Fitting an antibody to the helices of a ferritin-like protein

The surface this antibody covers is helical, with leucines, a methionine and several aromatic rings lying among charged side chains. It belongs to a ferritin-like diiron domain-containing protein from Azotobacter beijerinckii. All structures and binding outcomes here were predicted by computation, and none was measured.

The target sequence: MNGLVRCAYRRLELAHVYRDTANELYGEANTSNGGMAKFFKNKAYYEKIRANALLEMLAEAAYHNKPVGSQ

The starting antibody Fv: VH: EVQLVESGGGLVQPGGSLRLSCAASGFTLSDYDMHWVRQAPGKGLEWVAYINTKYDVTSYADSVKGRFTISADTSKNTAYLQMNSLRAEDTAVYYCARGSDEPDDSDSYWGQGTLVTVSS VL: DIQMTQSPSSLSASVGDRVTITCRASQSIGFRLAWYQQKPGKAPKLLIYSFDNLKSGVPSRFSGSRSGTDFTLTISSLQPEDFATYYCQQNGIVTMRLTFGQGTKVEIK

Folding the sequences together gives this model.
Amino acid sequence: MNGLVRCAYRRLELAHVYRDTANELYGEANTSNGGMAKFFKNKAYYEKIRANALLEMLAEAAYHNKPVGSQ
Amino acid sequence: EVQLVESGGGLVQPGGSLRLSCAASGFTLSDYDMHWVRQAPGKGLEWVAYINTKYDVTSYADSVKGRFTISADTSKNTAYLQMNSLRAEDTAVYYCARGSDEPDDSDSYWGQGTLVTVSS
Amino acid sequence: DIQMTQSPSSLSASVGDRVTITCRASQSIGFRLAWYQQKPGKAPKLLIYSFDNLKSGVPSRFSGSRSGTDFTLTISSLQPEDFATYYCQQNGIVTMRLTFGQGTKVEIK
């Protein structure tokens, strides 16, 4: 498997991990109070942003017919 | 330059108390997760406690919950571990370690440790 | 709770050997696994973060890989300075806990 294909697969897998973690953290926030709820929401927000950034990069690469991580 | 310096270790009798300090330099303590990790002589690493001072969130290993309290004084850029009701099995080198707010980062900076010996 | 099962507990090897150390998570942990090297009397030193990213200054003979919940540290050609104890570490972002494997002592044959 060439390095460009492996790199794209890894980034997609990582995007899914960030998204799933964000959903779990939002769930913890919904059953928490005060500072704990804010803590989980903050962690979930950054996980979601990282997932979206990777998915957006993968979509841009596919649009230009380029592997993920190619610049 | 990031540095962490632990202090406050020593010899204490069972049931006694100690307070460990972790003086941080080269970064602002409140920007990072902080951990205490211990290592009994000849044994592996054991996580002890966690603090995030921005949200005032703490977490403890079951083995120390109720006996140890992690805290920080951001004006002194220093974290603390208050250890009460000490037992022989708490004998270890205690490290403080800096975590990151980034989920894909790991704790990358450790102090050199301070020895706590709990013995009659 | 997430448990990290590290194997082997110890190994003996010669300079130049390829060494592999495995760490298995009791459940899915994603990518948040680090590898540390520790020499006697010293604090642990980070080698690899996010399972396969080499920390700056770590020699390229060290590498990490993942298959599902199985993580591997590889030293492609063991050097005299690599005799140490190695630990995997999982960062529990949801649980606010760290979990270490029990360690692997690498000794000179």

Numbering runs sequentially along each chain. Antibody residues carry a VH or VL label, and unlabelled residues are the target's.

At the start, VH Y50, VH N52, VH Y55, VH V57 and VL M96 surrounded the target's F39. Four salt bridges joined VH D33 to K43, VL R32 to E47, VL D52 to R10 and VL R66 to E13.

The first candidate combined VH Y55→L with VL V94→M and was predicted to destabilize the complex greatly. In CDR-H2, the tyrosine had lain against K38, F39 and N42, hydrogen bonding to N42, while the valine in CDR-L3 had met E24, L25 and E28. The variant could not be placed reliably, and neither change could be blamed alone.

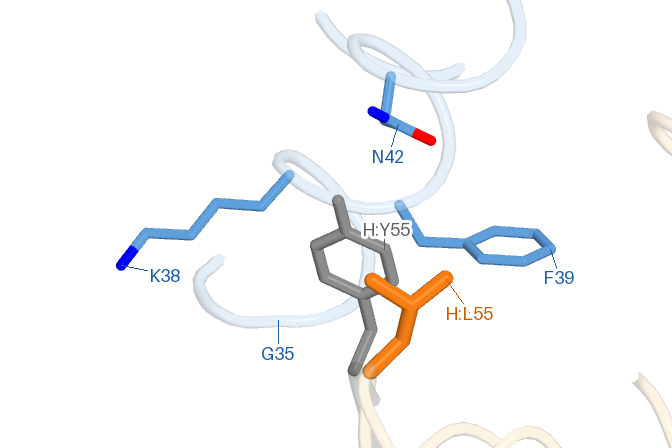
VH Y55→L overlaid on the earlier pose near G35, K38, F39 and N42, with the old side chain gray, the new one orange and target residues blue. Each close-up shows one of several predicted models, with close polar atoms joined by dashes; some don't hold up in repeat predictions, and the text doesn't count them.

VL I93→L left the antibody an about equally good binder in the prediction. Isoleucine had touched K43 and E47, whereas leucine touched L25 and E47, and VH D101 gained a salt bridge to K43. The site seemed to accept either shape, and the starting design stayed.

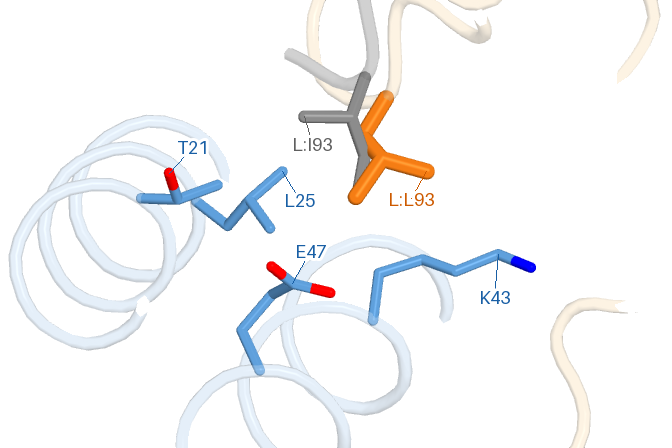
VL I93→L among T21, L25, K43 and E47.

With VH Y55→F, VL D52→T and VL I93→F, the modelled interaction was undermined. The changes removed the hydroxyl near N42 and the charge paired with R10, and enlarged the side chain beside K43 and E47. No dependable structure showed which mattered.

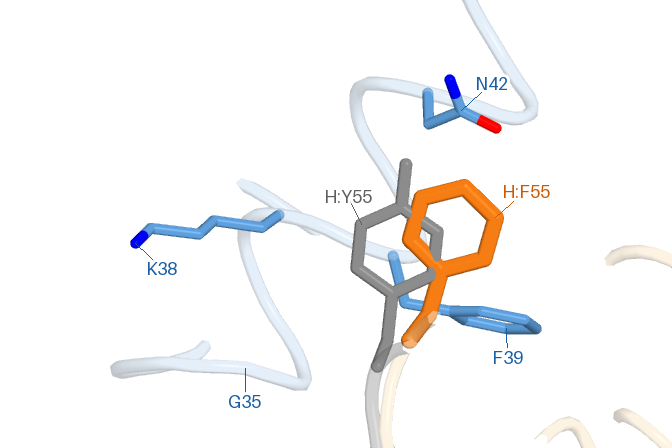
VH Y55→F overlaid on the earlier pose near K38, F39 and N42.

The candidate with VH N52→H, VH Y55→M and VH V57→D had a far looser predicted grip. All three original residues had touched F39, and the valine also met M36. A charge beside those greasy side chains may have been costly, though the new arrangement was uncertain.

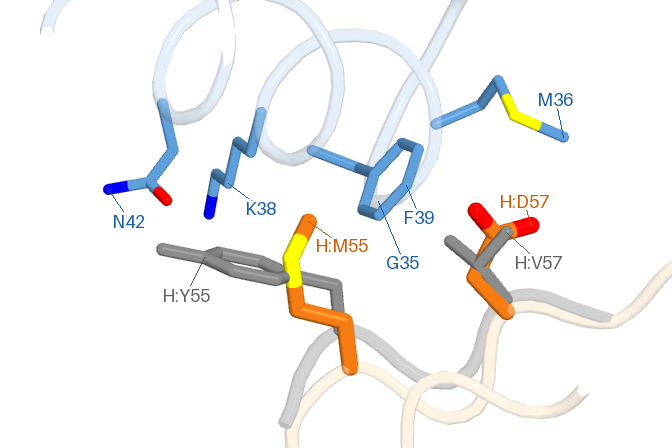
VH Y55→M and VH V57→D overlaid on the earlier pose near M36, F39 and N42.

The antibody bearing VH D33→N, VH K54→D and VL M96→Q was computed to fall far short of the best design so far. The aspartate had paired with K43 and the methionine had covered M36 and F39, while the lysine had no lasting contact. Losing the charge pair or the nonpolar cover could explain this, but no trustworthy pose emerged.

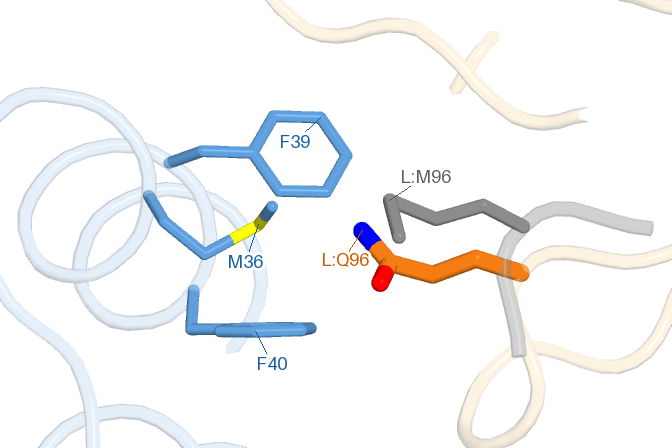
VL M96→Q overlaid on the earlier pose near M36, F39 and F40.

VH P103→L, in CDR-H3, was expected to strengthen binding. Proline had rested on R50. Leucine lay against Y46 instead, and VH E102 gained a backbone hydrogen bond to R50, although VL V94 lost E28. The longer side chain and less constrained backbone probably helped the loop fit. This became the best design so far.

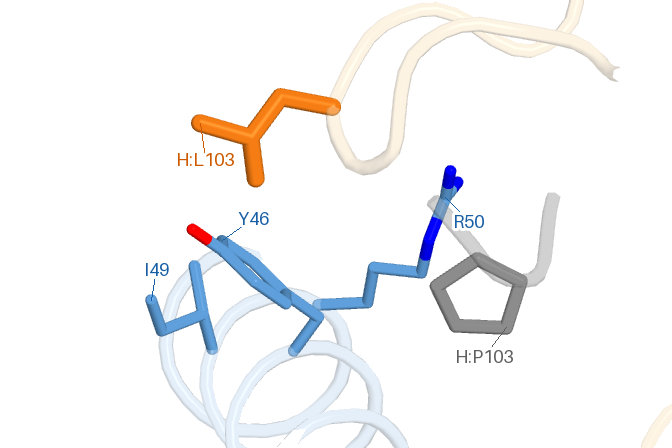
VH P103→L near Y46, I49 and R50, with the old binder overlaid on the new pose.

The predicted outcome of VL R32→W, in CDR-L1, was a much less stable complex. Arginine had paired with E47, despite sitting near the like charge of R50. Tryptophan gave no reliable placement, perhaps because its double ring was too bulky for the site.

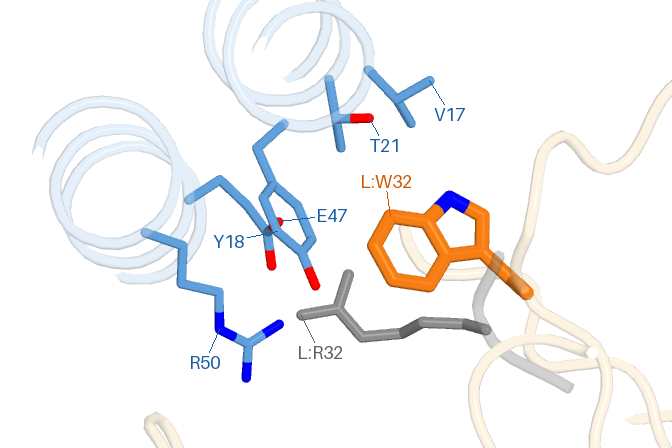
VL R32→W near Y18, T21, E47 and R50.

VL F51→V, in CDR-L2, left predicted binding about as strong and was not kept. The ring had leaned on R10, while valine found no stable partner, suggesting that this contact contributed little.

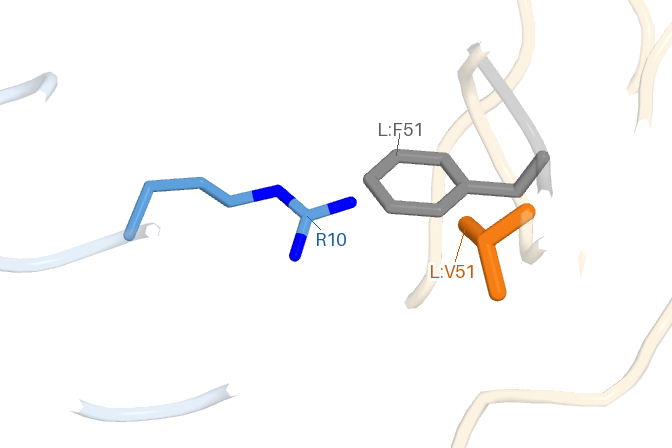
VL F51→V beside R10.

After VL S50→I, the computed interaction was essentially undisturbed. Serine had only grazed Y18, whereas isoleucine reached L14, V17 and Y18, and VL V94 regained E28. The contacts did not explain why this extra packing brought no benefit, and serine stayed.

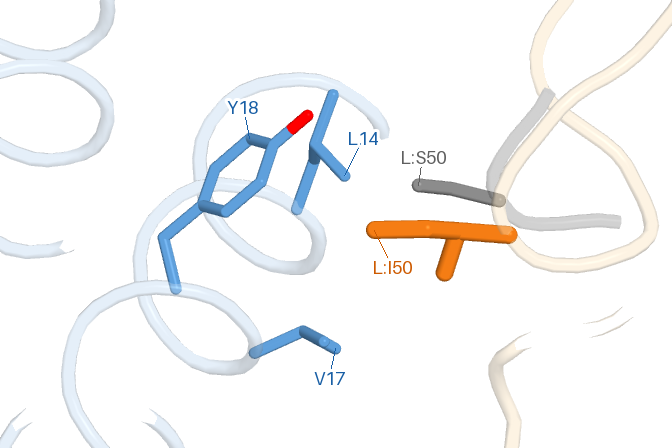
VL S50→I near L14, V17 and Y18, with the old binder overlaid on the new pose.

With VH Y50→F, VH Y55→F and VL G30→R, the modelled grip was tighter than before. Both rings kept their partners, F39 for VH F50 and G35, K38, F39 and N42 for VH F55, so their hydroxyls looked dispensable. Where glycine had hardly reached V17, arginine lay against it and formed a salt bridge with E24. VL I93 also gained L25, and VL M96 gained F40. The new charge pair was a plausible contributor, but it was not tested alone. All three changes were carried forward.

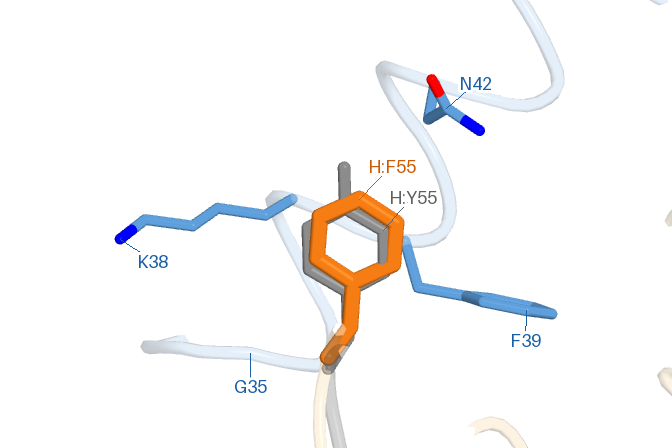
VH Y55→F against G35, K38, F39 and N42.

The antibody bearing VH E102→H underperformed the best design so far in the prediction. Glutamate had hydrogen bonded to N42, rested on Y46 and made a backbone hydrogen bond with R50. Histidine merely brushed Y46 and R50, so its ring apparently could not reproduce that fit.

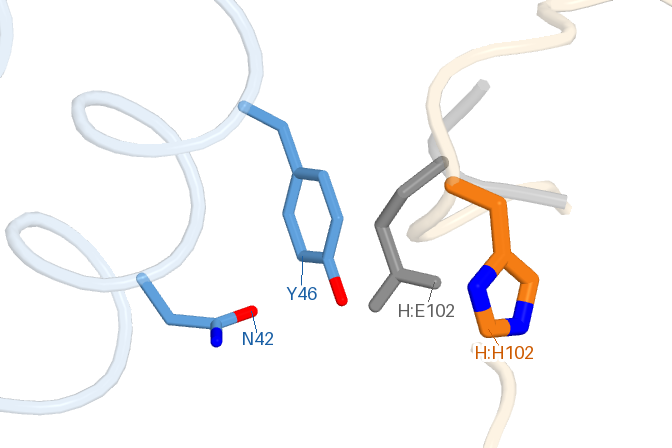
VH E102→H beside N42 and Y46.

Together, VH D33→E, VL R32→S and VL F51→L were expected to weaken binding greatly. They lengthened the acid paired with K43, removed the charge paired with E47 and replaced the ring on R10. Valine had been tolerated at VL 51, which cast more suspicion on the other two, but the binding geometry remained unresolved.

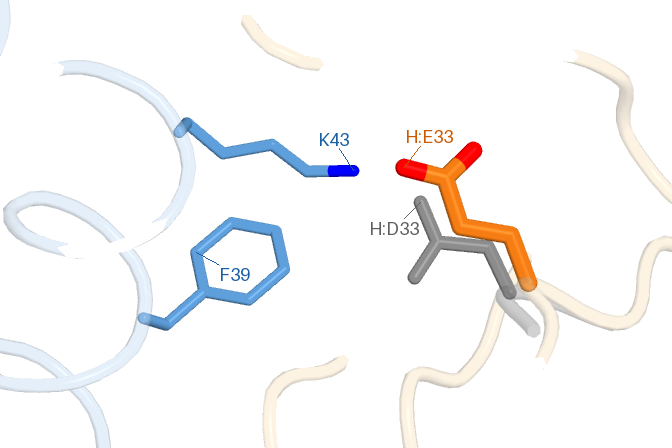
VH D33→E overlaid on the earlier pose near F39 and K43.

VL V94→A destabilized the modelled complex. Valine had fitted against E24, L25 and E28, which alanine only skimmed. Elsewhere, VH E102 lost its bond to N42, VL F31 lost E13 and VL I93 lost E47. Valine's two extra carbons may have helped seat the wider interface.

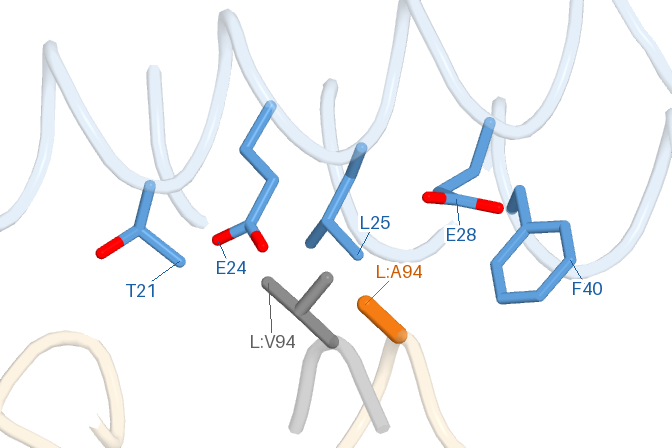
VL V94→A near E24, L25, E28 and F40.

The candidate with VH N52→G, VL F31→V and VL I93→Y was predicted to hold the target far more loosely. Glycine gave up F39, valine kept V17 but lost E13 and L14, and tyrosine failed to maintain isoleucine's contacts with L25 and E47. A new salt bridge from VL R30 to D20 apparently could not offset thinner packing in three loops.

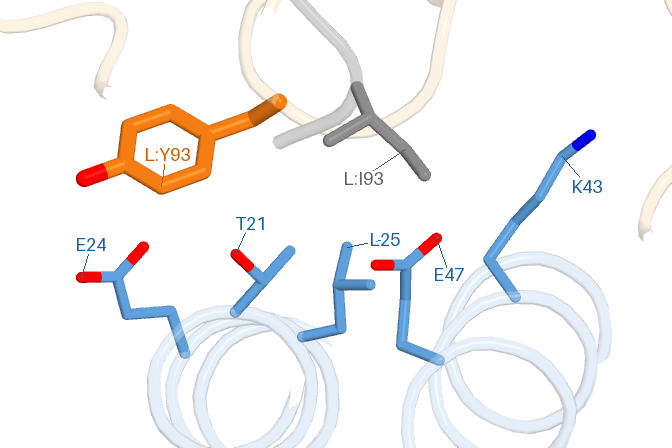
VL I93→Y near T21, L25, K43 and E47.

The antibody bearing VL R32→Y was computed to outperform the best design so far, and replaced it. Tyrosine traded the E47 salt bridge for hydrogen bonds to E47 and T21, and lay against Y18 and T21. VH L103 gained R50, VL R30 gained D20 and VL I93 gained T21, though VH E102 lost its bond to N42. A single neutral ring with a hydroxyl probably suited this spot because it could engage E47 without repelling R50.

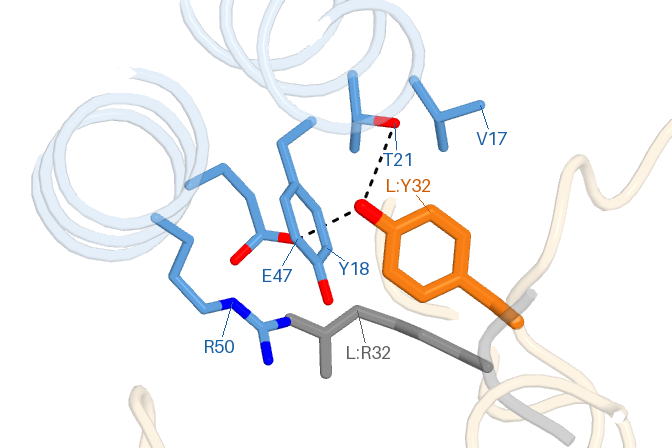
VL R32→Y near Y18, T21, E47 and R50.

VH L103→P was expected to weaken binding sharply. Leucine had covered Y46 and R50, but proline scarcely reached R50, and a salt bridge between VH D105 and R50 disappeared. This supported the earlier inference that leucine helped CDR-H3 fit, and it stayed.

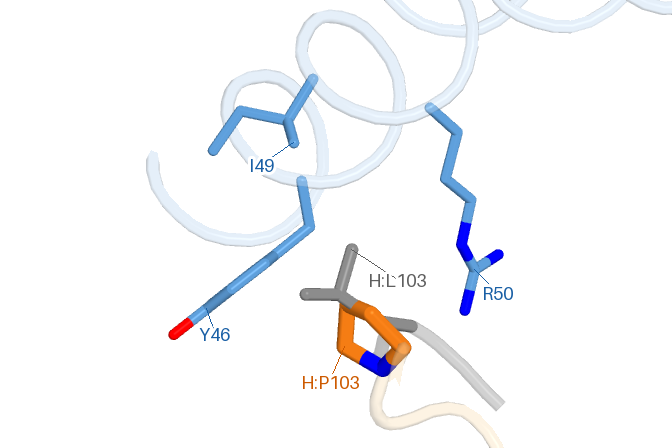
VH L103→P near Y46, I49 and R50.

Combining VL S50→L with VL I93→P stabilized the predicted complex, and both were kept. Leucine made only glancing contact with R10 and Y18, much as serine had with Y18. Proline retained isoleucine's contacts with T21, L25 and E47 and added K43, while VL M96 lost F39. Proline may have held CDR-L3 in a useful shape, but the two contributions could not be separated.

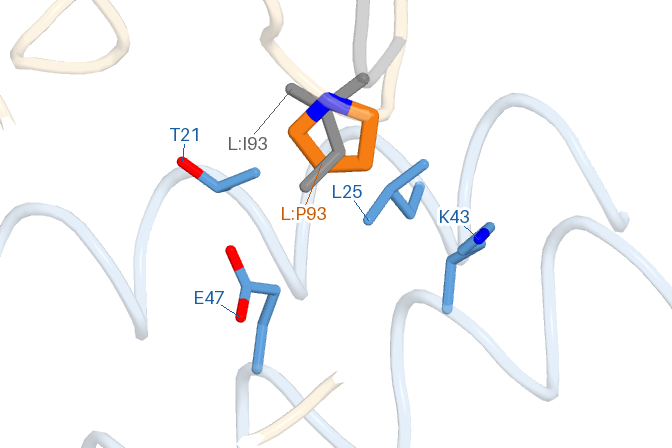
VL I93→P among T21, L25, K43 and E47.

VL Y32→S left the antibody a weaker predicted binder. Tyrosine had touched V17 and T21 and hydrogen bonded to T21 and E47, whereas serine held no lasting contact. VL R30 also lost a hydrogen bond to T21, and VL P93 lost K43. A hydroxyl seemed to need the ring's reach to be useful here.

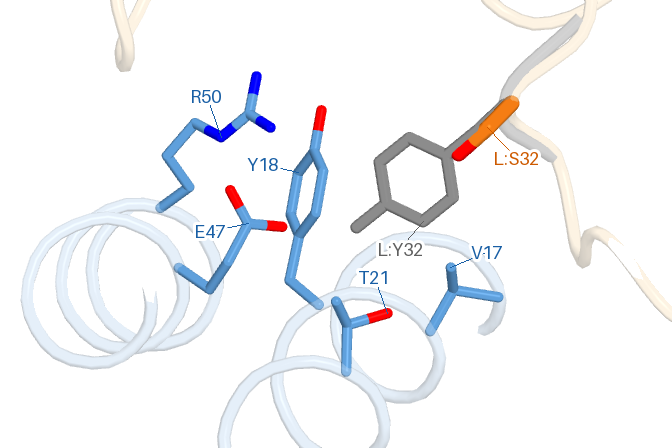
VL Y32→S near V17, T21, E47 and R50.

The best design overall carried VH Y50→F, VH Y55→F, VH P103→L, VL G30→R, VL R32→Y, VL S50→L and VL I93→P. It was predicted to bind far better than the start, with a confidently modelled interface.

Its sequence: VH: EVQLVESGGGLVQPGGSLRLSCAASGFTLSDYDMHWVRQAPGKGLEWVAFINTKFDVTSYADSVKGRFTISADTSKNTAYLQMNSLRAEDTAVYYCARGSDELDDSDSYWGQGTLVTVSS VL: DIQMTQSPSSLSASVGDRVTITCRASQSIRFYLAWYQQKPGKAPKLLIYLFDNLKSGVPSRFSGSRSGTDFTLTISSLQPEDFATYYCQQNGPVTMRLTFGQGTKVEIK

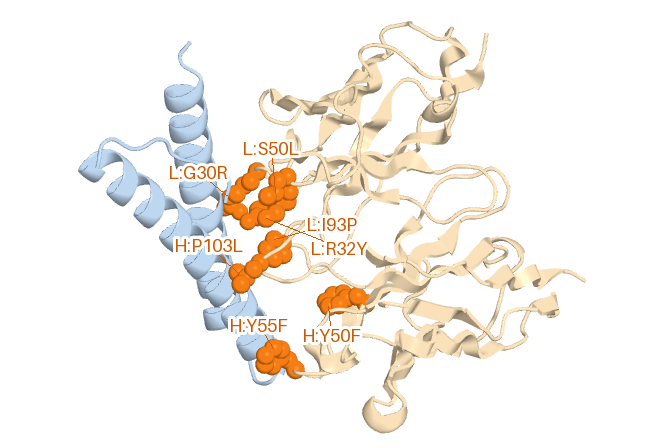
The final complex, with the target pale blue, the antibody pale orange and side chains that differ from the start as orange spheres.

For this target, the predictions favor aromatic rings at VH 50 and VH 55 around F39, supported by VH N52 and the nonpolar VH V57 and VL M96. Along Y46 and R50, they favor glutamate at VH 102 and leucine at VH 103. Between T21 and E47 they prefer tyrosine at VL 32, and near L25 they prefer compact nonpolar residues, with proline at VL 93 and valine at VL 94. VL F31 covers L14 and V17, and complementary charges pair VH D33 with K43, VH D105 with R50, VL R30 with E24 and VL D52 with R10.

Single changes argue against tryptophan or serine at VL 32, alanine at VL 94, histidine at VH 102 and proline at VH 103. Combined changes suggest, less firmly, avoiding aromatic rings at VL 93 and polar replacements for the residues covering M36.